The target is the IclR-ED domain-containing protein from Gammaproteobacteria.

Target sequence: MVGSSFLQSRNLLAIVHPILRQLMEDSGETVNLAVLDQSDHQAIIIDQVQCTQLMRMSAPIGGKLPMHASGAGKAFLAQLSEEQVTSLLHRKGLHAYTHATLVSPLHLKEDLAQTRKRGYSFDDEEHALGLRCVAACIYDEHREPFAAISISGPISRMTDDRVTELGALVIKAAKEVTLAYGGVK
Starting binder sequence: MKKLTREMKEELEKEFGIERAVEHIKNTGTIELEDPEDVNLPDDPDNLQLFVIRLNDDGELVAEPKNQ

The two are predicted to dock like this:
């Protein structure tokens, strides 16, 4: 479906924003909506609900996220074929943002397999030290991923046990948006 | 802009880390912080004093009141 993308974007935000707010309230952390920019192969933040903690952190709306080192990016990559991932990695490279960034195609592909198995992506200080992110994709009526919802926060609050809980929450939120949008996973 | 209070530094260090905060801001990230001394003003959340944390020309963290 190509035409009416502006109207689809307005409809998406109206559907998504209340779900993002509820997810922020349930998680206590900042929640983002990112869309895939097909031309540049990167995720772009288009909506955000900041948490209400005394200290809050966020990337700006309009900010670009690397496909291999961000929660949203890896959620998208996990839905691509191995050939598509290999082609994208060849084009974009595997820039090291931190010592934790997955810069081996083999290690990244193993992580994407785990992402598919558990249903959410996990950015474990791979984009920025001290920050963690979990994300899950939203799908259109053709089973194609076009957006991702993420929960992001400092590692001091997003502990290992918490990540598992937040992963479940982000999966549920992404399902709710997919269904409300008329999509099918 | 004002320098961070001891309480602000403690909260930022506890929740994130000062060196990590510097790196986050350098990468165009945003950090906002309520003054821990103002936690007693719950009656009007729109009136809470938020500070945006920035780097000054010397690379030090400073707090700028967020425009309401």
């Amino acid at each position: 479906m190509v035409g009416s993308s502006f109207l689809q974007s307005r409809n998406l935000l109206a559907i998504v924003h209340p779900i993002l707010r509820q997810l922020m309230e349930d998680s206590g952390e900042t929640v983002n909506l990112a869309v895939l920019d097909q031309s540049d192969h990167q995720a772009i933040i288009i909506d955000q609900v900041q948490c209400t903690q005394l200290m809050r952190m966020s990337a700006p709306i309009g900010g670009k996220l690397p496909m291999h080192a961000s929660g949203a990016g890896k959620a998208f990559l996990a839905q691509l074929s191995e050939e598509q991932v290999t082609s994208l990695l060849h084009r974009k490279g595997l820039h090291a943002y931190t010592h934790a960034t997955l810069v081996s195609p083999l290690h990244l592909k193993e992580d994407l397999a785990q992402t598919r198995k558990r249903g959410y992506s996990f950015d474990d200080e791979e984009h920025a030290l001290g920050l963690r992110c979990v994300a899950a994709c939203i799908y259109d009526e053709h089973r194609e991923p076009f957006a991702a919802i993420s929960i992001s926060g400092p590692i001091s609050r997003m502990t290992d046990d918490r990540v598992t809980e937040l992963g479940a929450l982000v999966i549920k939120a992404a399902k709710e948006v997919t269904l409300a949008y008329g999509g099918v996973k | 802009m004002k320098k961070l209070t001891r309480e602000m530094k403690e909260e930022l260090e506890k929740e994130f880390g000062i060196e990590r905060a510097v790196e986050h801001i350098k990468n165009t990230g945003t950090i906002e912080l309520e003054d821990p001394e103002d936690v007693n003003l719950p009656d009007d959340p729109d009136n809470l004093q938020l500070f945006v944390i920035r780097l000054n020309d010397d690379g030090e963290l400073v707090a700028e009141p967020k425009n309401q």

Nothing here has been measured at the bench: the structures and the effects of every change are computed predictions.

## Variant 1: position 15

Glu15 sits in helix 1 of the binder. What happens with the mutation glutamate 15 to asparagine?

Prediction: the modelled interface deteriorates, so the starting design remains the current lead. Glu15 packs against the target's Met55 and Arg157, forms a salt bridge with Arg157, and its backbone hydrogen-bonds to Ser156. Asn15 is not placed confidently. A likely reason is charge: asparagine is neutral and cannot form a salt bridge with Arg157.

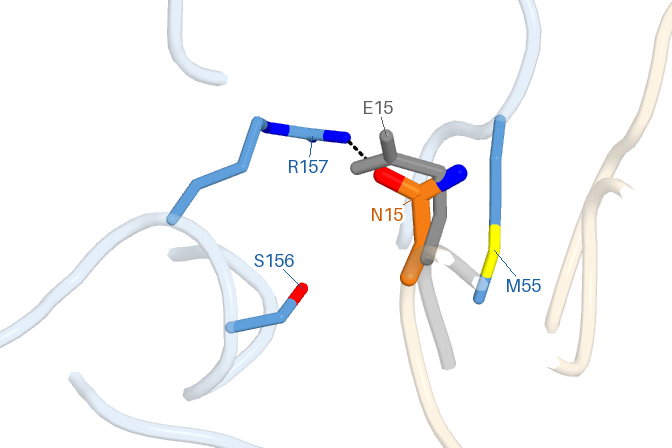
Glutamate 15 to asparagine near the target's Met55, Ser156 and Arg157, with the old side chain gray, the new one orange and the target's residues blue. Here and below, any dashes link polar atoms that lie close in one sampled model; the text goes by what most predictions agree on, which may be fewer bonds.

## Variant 2: position 16

One turn of thought further along helix 1 is Phe16. Does the binder need an aromatic ring there, or will phenylalanine 16 to isoleucine do?

Prediction: the variant scores level with the current lead, which stays. Phe16 packs against the target's Met55, Met57, Gly130 and Leu131. The model gives no dependable position for Ile16, but both side chains are hydrophobic, which may be why little changes.

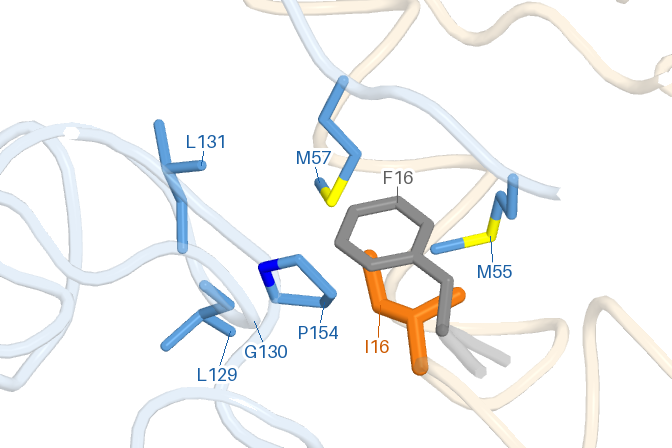
Phenylalanine 16 to isoleucine, with target residues including Met55, Met57, Gly130 and Leu131.

## Variant 3: positions 28 and 34

Now two mutations at once: threonine 28 to serine, at the end of helix 2, and glutamate 34 to aspartate, in a loop. Both are conservative. Is the pair harmless?

Prediction: no, the variant is expected to hurt binding, and the lead is unchanged. Thr28 only grazes the target's Pro60. Glu34 does more: it packs on Leu54, pairs with it backbone to backbone, and forms a salt bridge with Arg56. Neither new residue is confidently placed, and the pair alone cannot say which mutation matters.

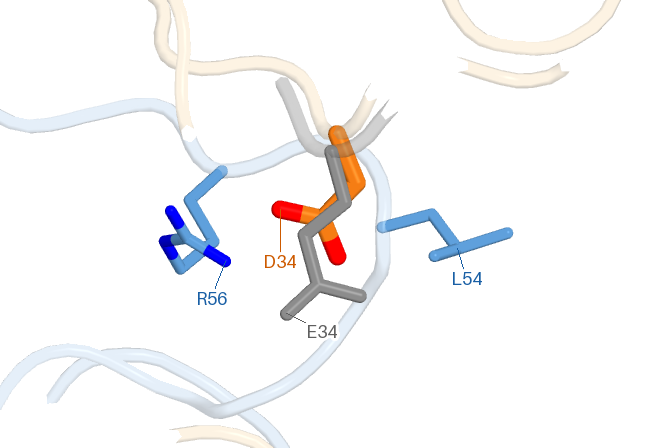
Glutamate 34 to aspartate beside the target's Leu54 and Arg56.

## Variant 4: position 34

What if glutamate 34 to aspartate is made by itself?

Prediction: the variant scores below the current lead, so this mutation is enough to do damage without the change at 28. The contacts at stake are the same ones, to the target's Leu54 and Arg56, and Asp34 has no reliable modelled position. Aspartate keeps the negative charge but is shorter, so it probably reaches its neighbors less well.

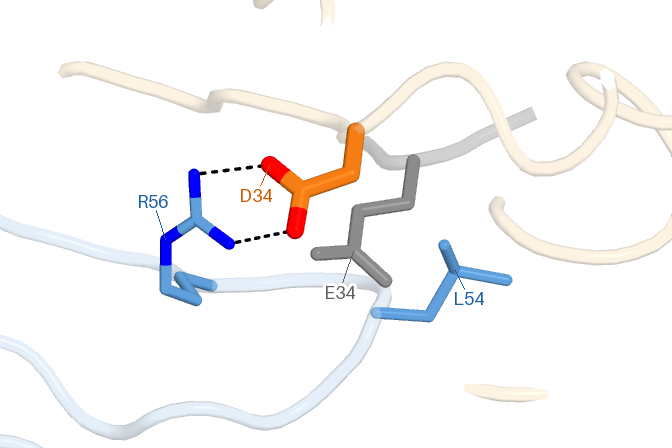
Glutamate 34 to aspartate, made alone, beside the target's Leu54 and Arg56.

## Variant 5: positions 20 and 32

Take arginine 20 to tyrosine, in helix 2, together with glutamate 32 to asparagine, in strand 1. Do they help?

Prediction: this is expected to be a weaker binder, and the current lead holds. Arg20 forms a salt bridge with the target's Glu125 and packs on Leu129 and Gly130. Glu32 packs on Arg56 and pairs with it through the backbone. The new side chains cannot be located with confidence. Tyrosine gives up the positive charge facing Glu125, a possible cause, but the two mutations are not separated.

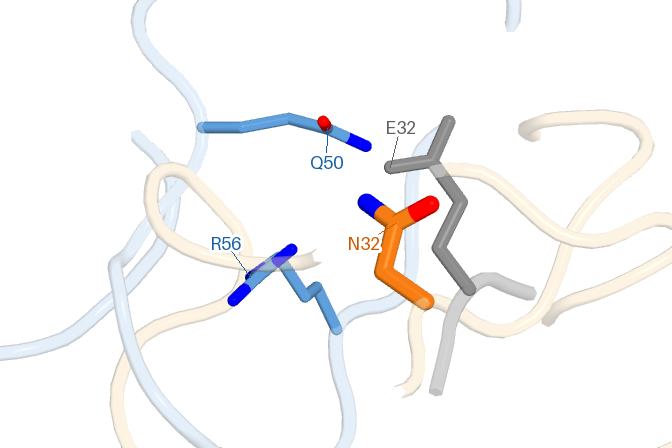
Glutamate 32 to asparagine near the target's Gln50 and Arg56, with the variant laid onto the earlier design's pose.

## Variant 6: positions 24 and 32

Asparagine 32 returns, this time with histidine 24 to tryptophan in helix 2. Does the new partner change the answer?

Prediction: the modelled interface improves by a wide margin, and this variant becomes the current lead. His24 packs only on the target's Met57; Trp24 packs on Met57, Ser58, Ala59, Ala128 and Leu131. Asn32 keeps its backbone pairing and packing with Arg56 and adds a hydrogen bond to Gln50. Phe16 loses its contact with Leu131. Tryptophan's large aromatic surface plausibly suits this mostly hydrophobic patch, though the gain belongs to the pair.

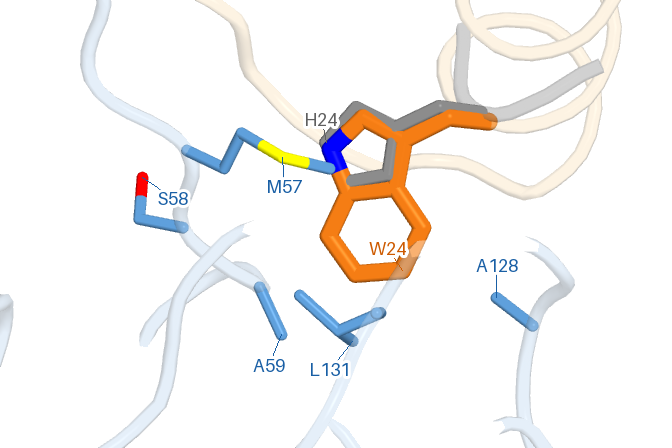
Histidine 24 to tryptophan against the target's Met57, Ser58, Ala59, Ala128 and Leu131.

## Variant 7: positions 16 and 30

With Trp24 and Asn32 in place, how do phenylalanine 16 to valine and threonine 30 to isoleucine fare together?

Prediction: the variant scores far below the current lead, which is kept. Phe16 packs on the target's Met55, Met57 and Gly130, while Thr30, in strand 1, pairs with Ser58 backbone to backbone. Neither replacement has a trustworthy pose. Valine is much smaller than phenylalanine and may fill less space, but the blame cannot be divided here.

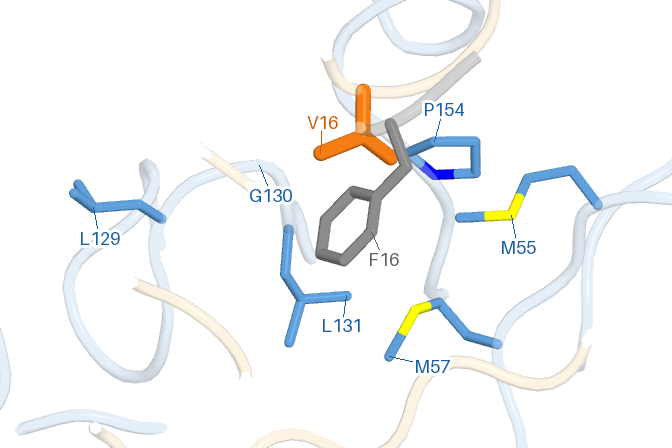
Phenylalanine 16 to valine, with target residues including Met55, Met57 and Gly130.

## Variant 8: positions 15 and 20

Can the current lead absorb glutamate 15 to asparagine plus arginine 20 to tyrosine?

Prediction: it cannot; the pair is expected to hurt badly, and the lead stands. Glu15 still has its salt bridge with the target's Arg157, its packing on Met55 and its backbone bond to Ser156. Arg20 packs on Leu129 and Gly130. Both new residues are left without a confident position. Each mutation removes a charge, which may contribute, but their shares are unknown.

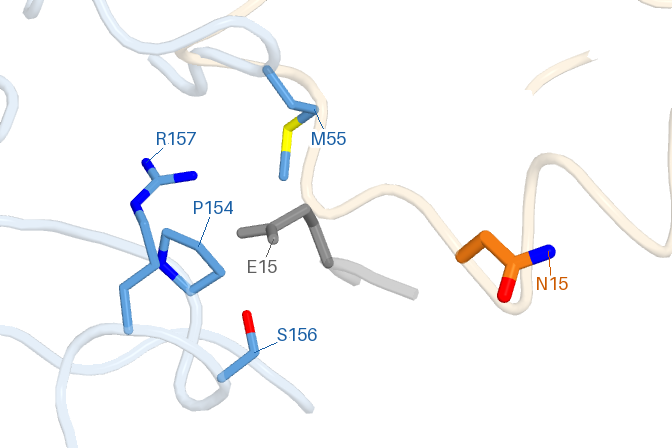
Glutamate 15 to asparagine near the target's Met55, Ser156 and Arg157, with the variant laid onto the earlier design's pose.

## Variant 9: position 20

What does arginine 20 to tyrosine do alone?

Prediction: the modelled interface deteriorates severely, and the current lead is untouched. Arg20 packs on the target's Leu129 and Gly130, and Tyr20 cannot be placed reliably. Tyrosine is aromatic but lacks arginine's positive charge. That loss is a tentative explanation only, since the lead's model no longer shows the salt bridge with Glu125.

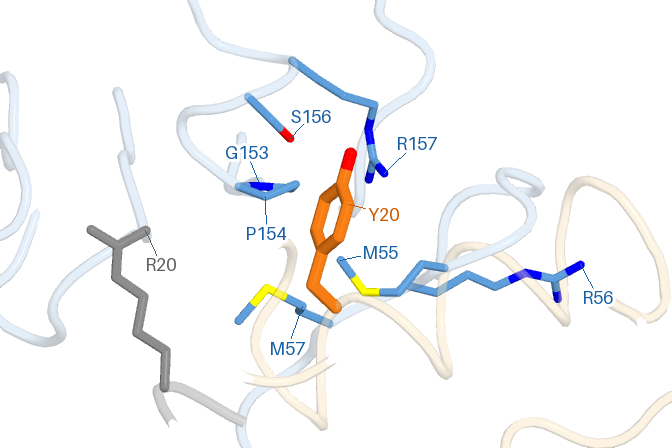
Arginine 20 to tyrosine, with the variant laid onto the earlier design's pose and target residues including Met55, Met57 and Arg157.

## Variant 10: position 34

Does glutamate 34 to aspartate look any better in the improved binder?

Prediction: it is expected to be a much weaker binder than the current lead, which stays. Glu34 again packs on the target's Leu54, pairs with its backbone and forms a salt bridge with Arg56; Asp34 has no dependable pose. The shorter side chain remains the simplest suspect.

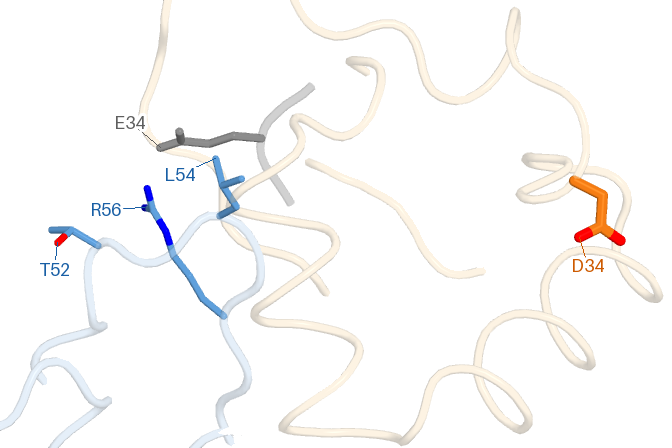
Glutamate 34 to aspartate near the target's Leu54 and Arg56, with the variant laid onto the earlier design's pose.

## Variant 11: position 30

Isoleucine is often at home in strands. So is threonine 30 to isoleucine, alone, acceptable?

Prediction: the variant scores far below the current lead, and nothing is carried forward. Thr30 pairs with the target's Ser58 backbone to backbone. Ile30 packs on Ser58 instead, without that hydrogen bond, and Leu50 loses its contact with Arg56. A greasy side chain beside a polar serine is probably a poor match.

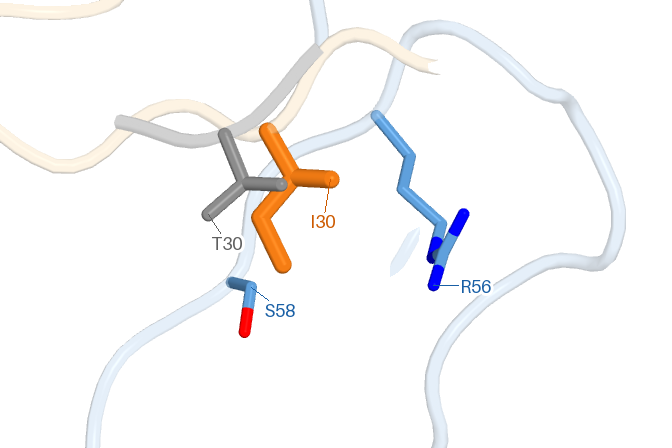
Threonine 30 to isoleucine near the target's Arg56 and Ser58, with the old binder laid onto the new pose.

## Variant 12: positions 20 and 27

If arginine 20 to tyrosine is joined by asparagine 27 to methionine, also in helix 2, is anything rescued?

Prediction: no rescue appears; the pair is expected to hurt strongly, and the current lead remains. Arg20's packing on the target's Leu129 and Gly130 is again at stake, while Asn27 has no steady contact to lose. Neither new side chain is modelled with confidence. Tyr20 alone already does this much harm, so the effect of Met27 stays hidden.

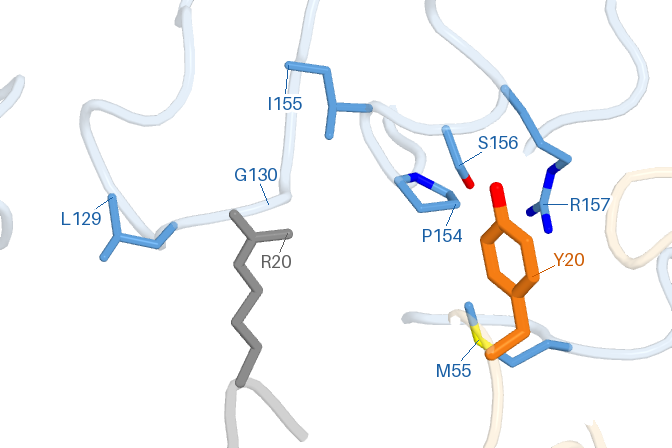
Arginine 20 to tyrosine, with the variant laid onto the earlier design's pose and target residues including Leu129 and Gly130.

## Variant 13: position 11

Glu11, in helix 1, packs on a leucine of the target. What follows from glutamate 11 to leucine?

Prediction: the modelled interface improves, and the variant becomes the current lead. Both Glu11 and Leu11 pack on the target's Leu54, so the contact persists while its chemistry changes. Asn32 loses its hydrogen bond to Gln50 and its packing on Arg56. Hydrophobic against hydrophobic is the likely advantage.

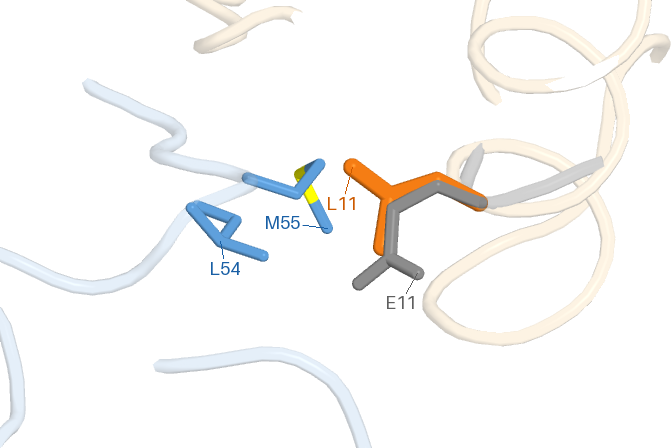
Glutamate 11 to leucine beside the target's Leu54 and Met55.

## Variant 14: position 14

If leucine helps at 11, does more hydrophobic bulk nearby help too, as in lysine 14 to phenylalanine?

Prediction: the variant scores far below the current lead, which is retained. Lys14 makes only a marginal contact with the target's Ser156, and Phe14 has no confident position. So slight a contact does not explain so large a drop.

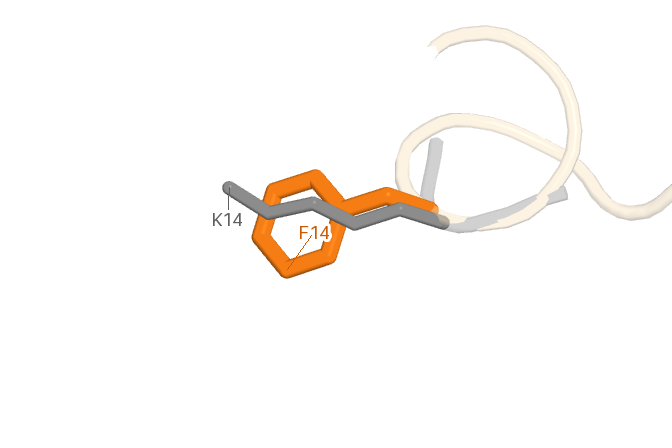
Lysine 14 to phenylalanine in helix 1, where no target residue is close enough to be drawn.

## Variant 15: position 50

Leu50 lies in a loop near an arginine of the target. Is leucine 50 to aspartate a better match?

Prediction: the modelled interface is about as good as before, so the current lead stays. Leu50 hardly meets Arg56, whereas Asp50 forms a salt bridge with it and Asn32 packs on it again. Yet Glu34 loses its own salt bridge with Arg56. One charge pairing seems to replace another.

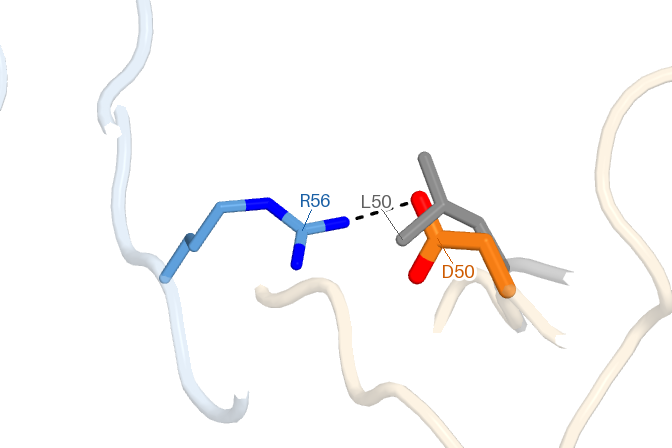
Leucine 50 to aspartate beside the target's Arg56.

## Variant 16: position 28

What does a longer, charged side chain do at the end of helix 2, with threonine 28 to lysine?

Prediction: little overall change is expected, and the lead is not replaced. Thr28 lightly touches the target's Ala59, Pro60 and His127; Lys28 keeps only a light touch on Pro60. Elsewhere, Asn32 regains its hydrogen bond to Gln50 and its packing on Arg56, which Glu34 also packs on. Position 28 sits at the margin, which may explain the tolerance.

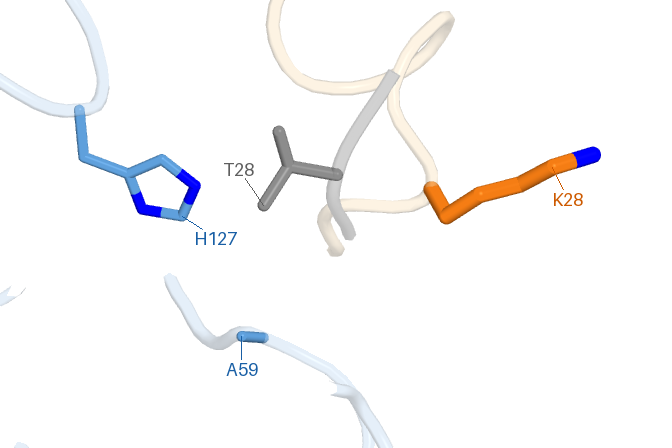
Threonine 28 to lysine near the target's Ala59 and His127.

## Variant 17: positions 12 and 30

Consider leucine 12 to glycine, in helix 1, with threonine 30 to isoleucine. Can the current lead bear both?

Prediction: this is expected to be a far weaker binder, and the lead survives. Leu12 packs on the target's Met55, and Thr30 pairs with Ser58 through the backbone; the replacements have no reliable poses. Glycine has no side chain to pack with, but Ile30 was already very damaging alone, so glycine's share is unclear.

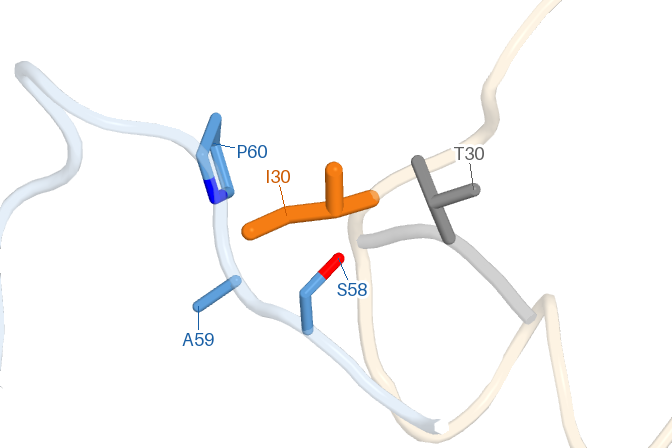
Threonine 30 to isoleucine near the target's Ser58, Ala59 and Pro60, with the variant laid onto the earlier design's pose.

## Variant 18: position 34

Aspartate has been tried at 34. What about dropping the charge altogether, with glutamate 34 to isoleucine?

Prediction: the variant scores above the current lead and replaces it. Ile34 gives up the salt bridge with the target's Arg56 but keeps both the packing and the backbone pairing with Leu54. Asn32 regains its hydrogen bond to Gln50, Val39 packs on Leu54, and Trp24 loses Ala59. A hydrophobic side chain probably suits Leu54 better than a charged one.

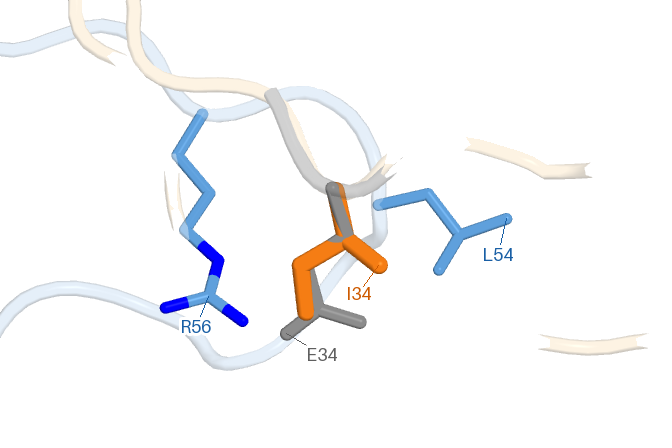
Glutamate 34 to isoleucine beside the target's Leu54 and Arg56.

## The best design

The last lead is the best overall, predicted to be far better than the start. It carries Leu11, Trp24, Asn32 and Ile34.

Final binder sequence: MKKLTREMKELLEKEFGIERAVEWIKNTGTINLIDPEDVNLPDDPDNLQLFVIRLNDDGELVAEPKNQ

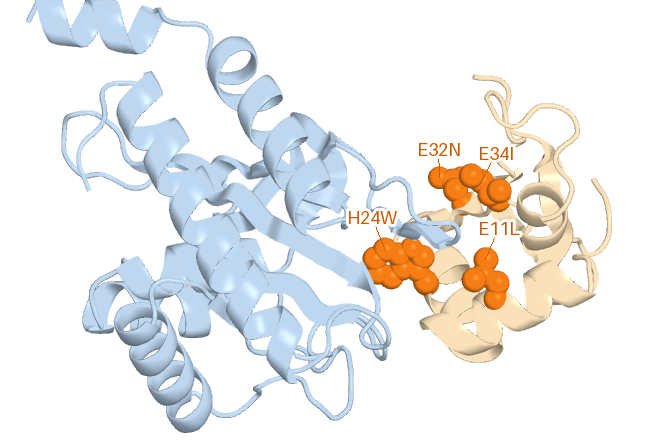
The whole final complex, with the target pale blue, the binder pale orange and the side chains that differ from the start shown as orange spheres.

## What this target wants from a binder

Which positions carry the interface? The predictions favor hydrophobic side chains at 11 and 34, where leucine and isoleucine meet the target's Leu54. They also favor tryptophan at 24, across Met57, Ser58, Ala128 and Leu131, with asparagine at 32 near Gln50 and Arg56, though those two were only credited together.

What should be kept? Glutamate at 15 pairs with Arg157, arginine at 20 packs on Leu129 and Gly130, and threonine at 30 lines up with Ser58. Position 16 calls for a hydrophobic residue: isoleucine matched phenylalanine in the starting design, while valine was tested only beside a harmful partner. Leucine at 12 packs on Met55, but its importance was never isolated.

What should be avoided? Aspartate at 34, tyrosine at 20, isoleucine at 30 and phenylalanine at 14 are each predicted to hurt on their own, as is asparagine at 15, at least in the starting design. Positions 28 and 50 look more forgiving. Grease helps where it meets the target's Leu54, not everywhere.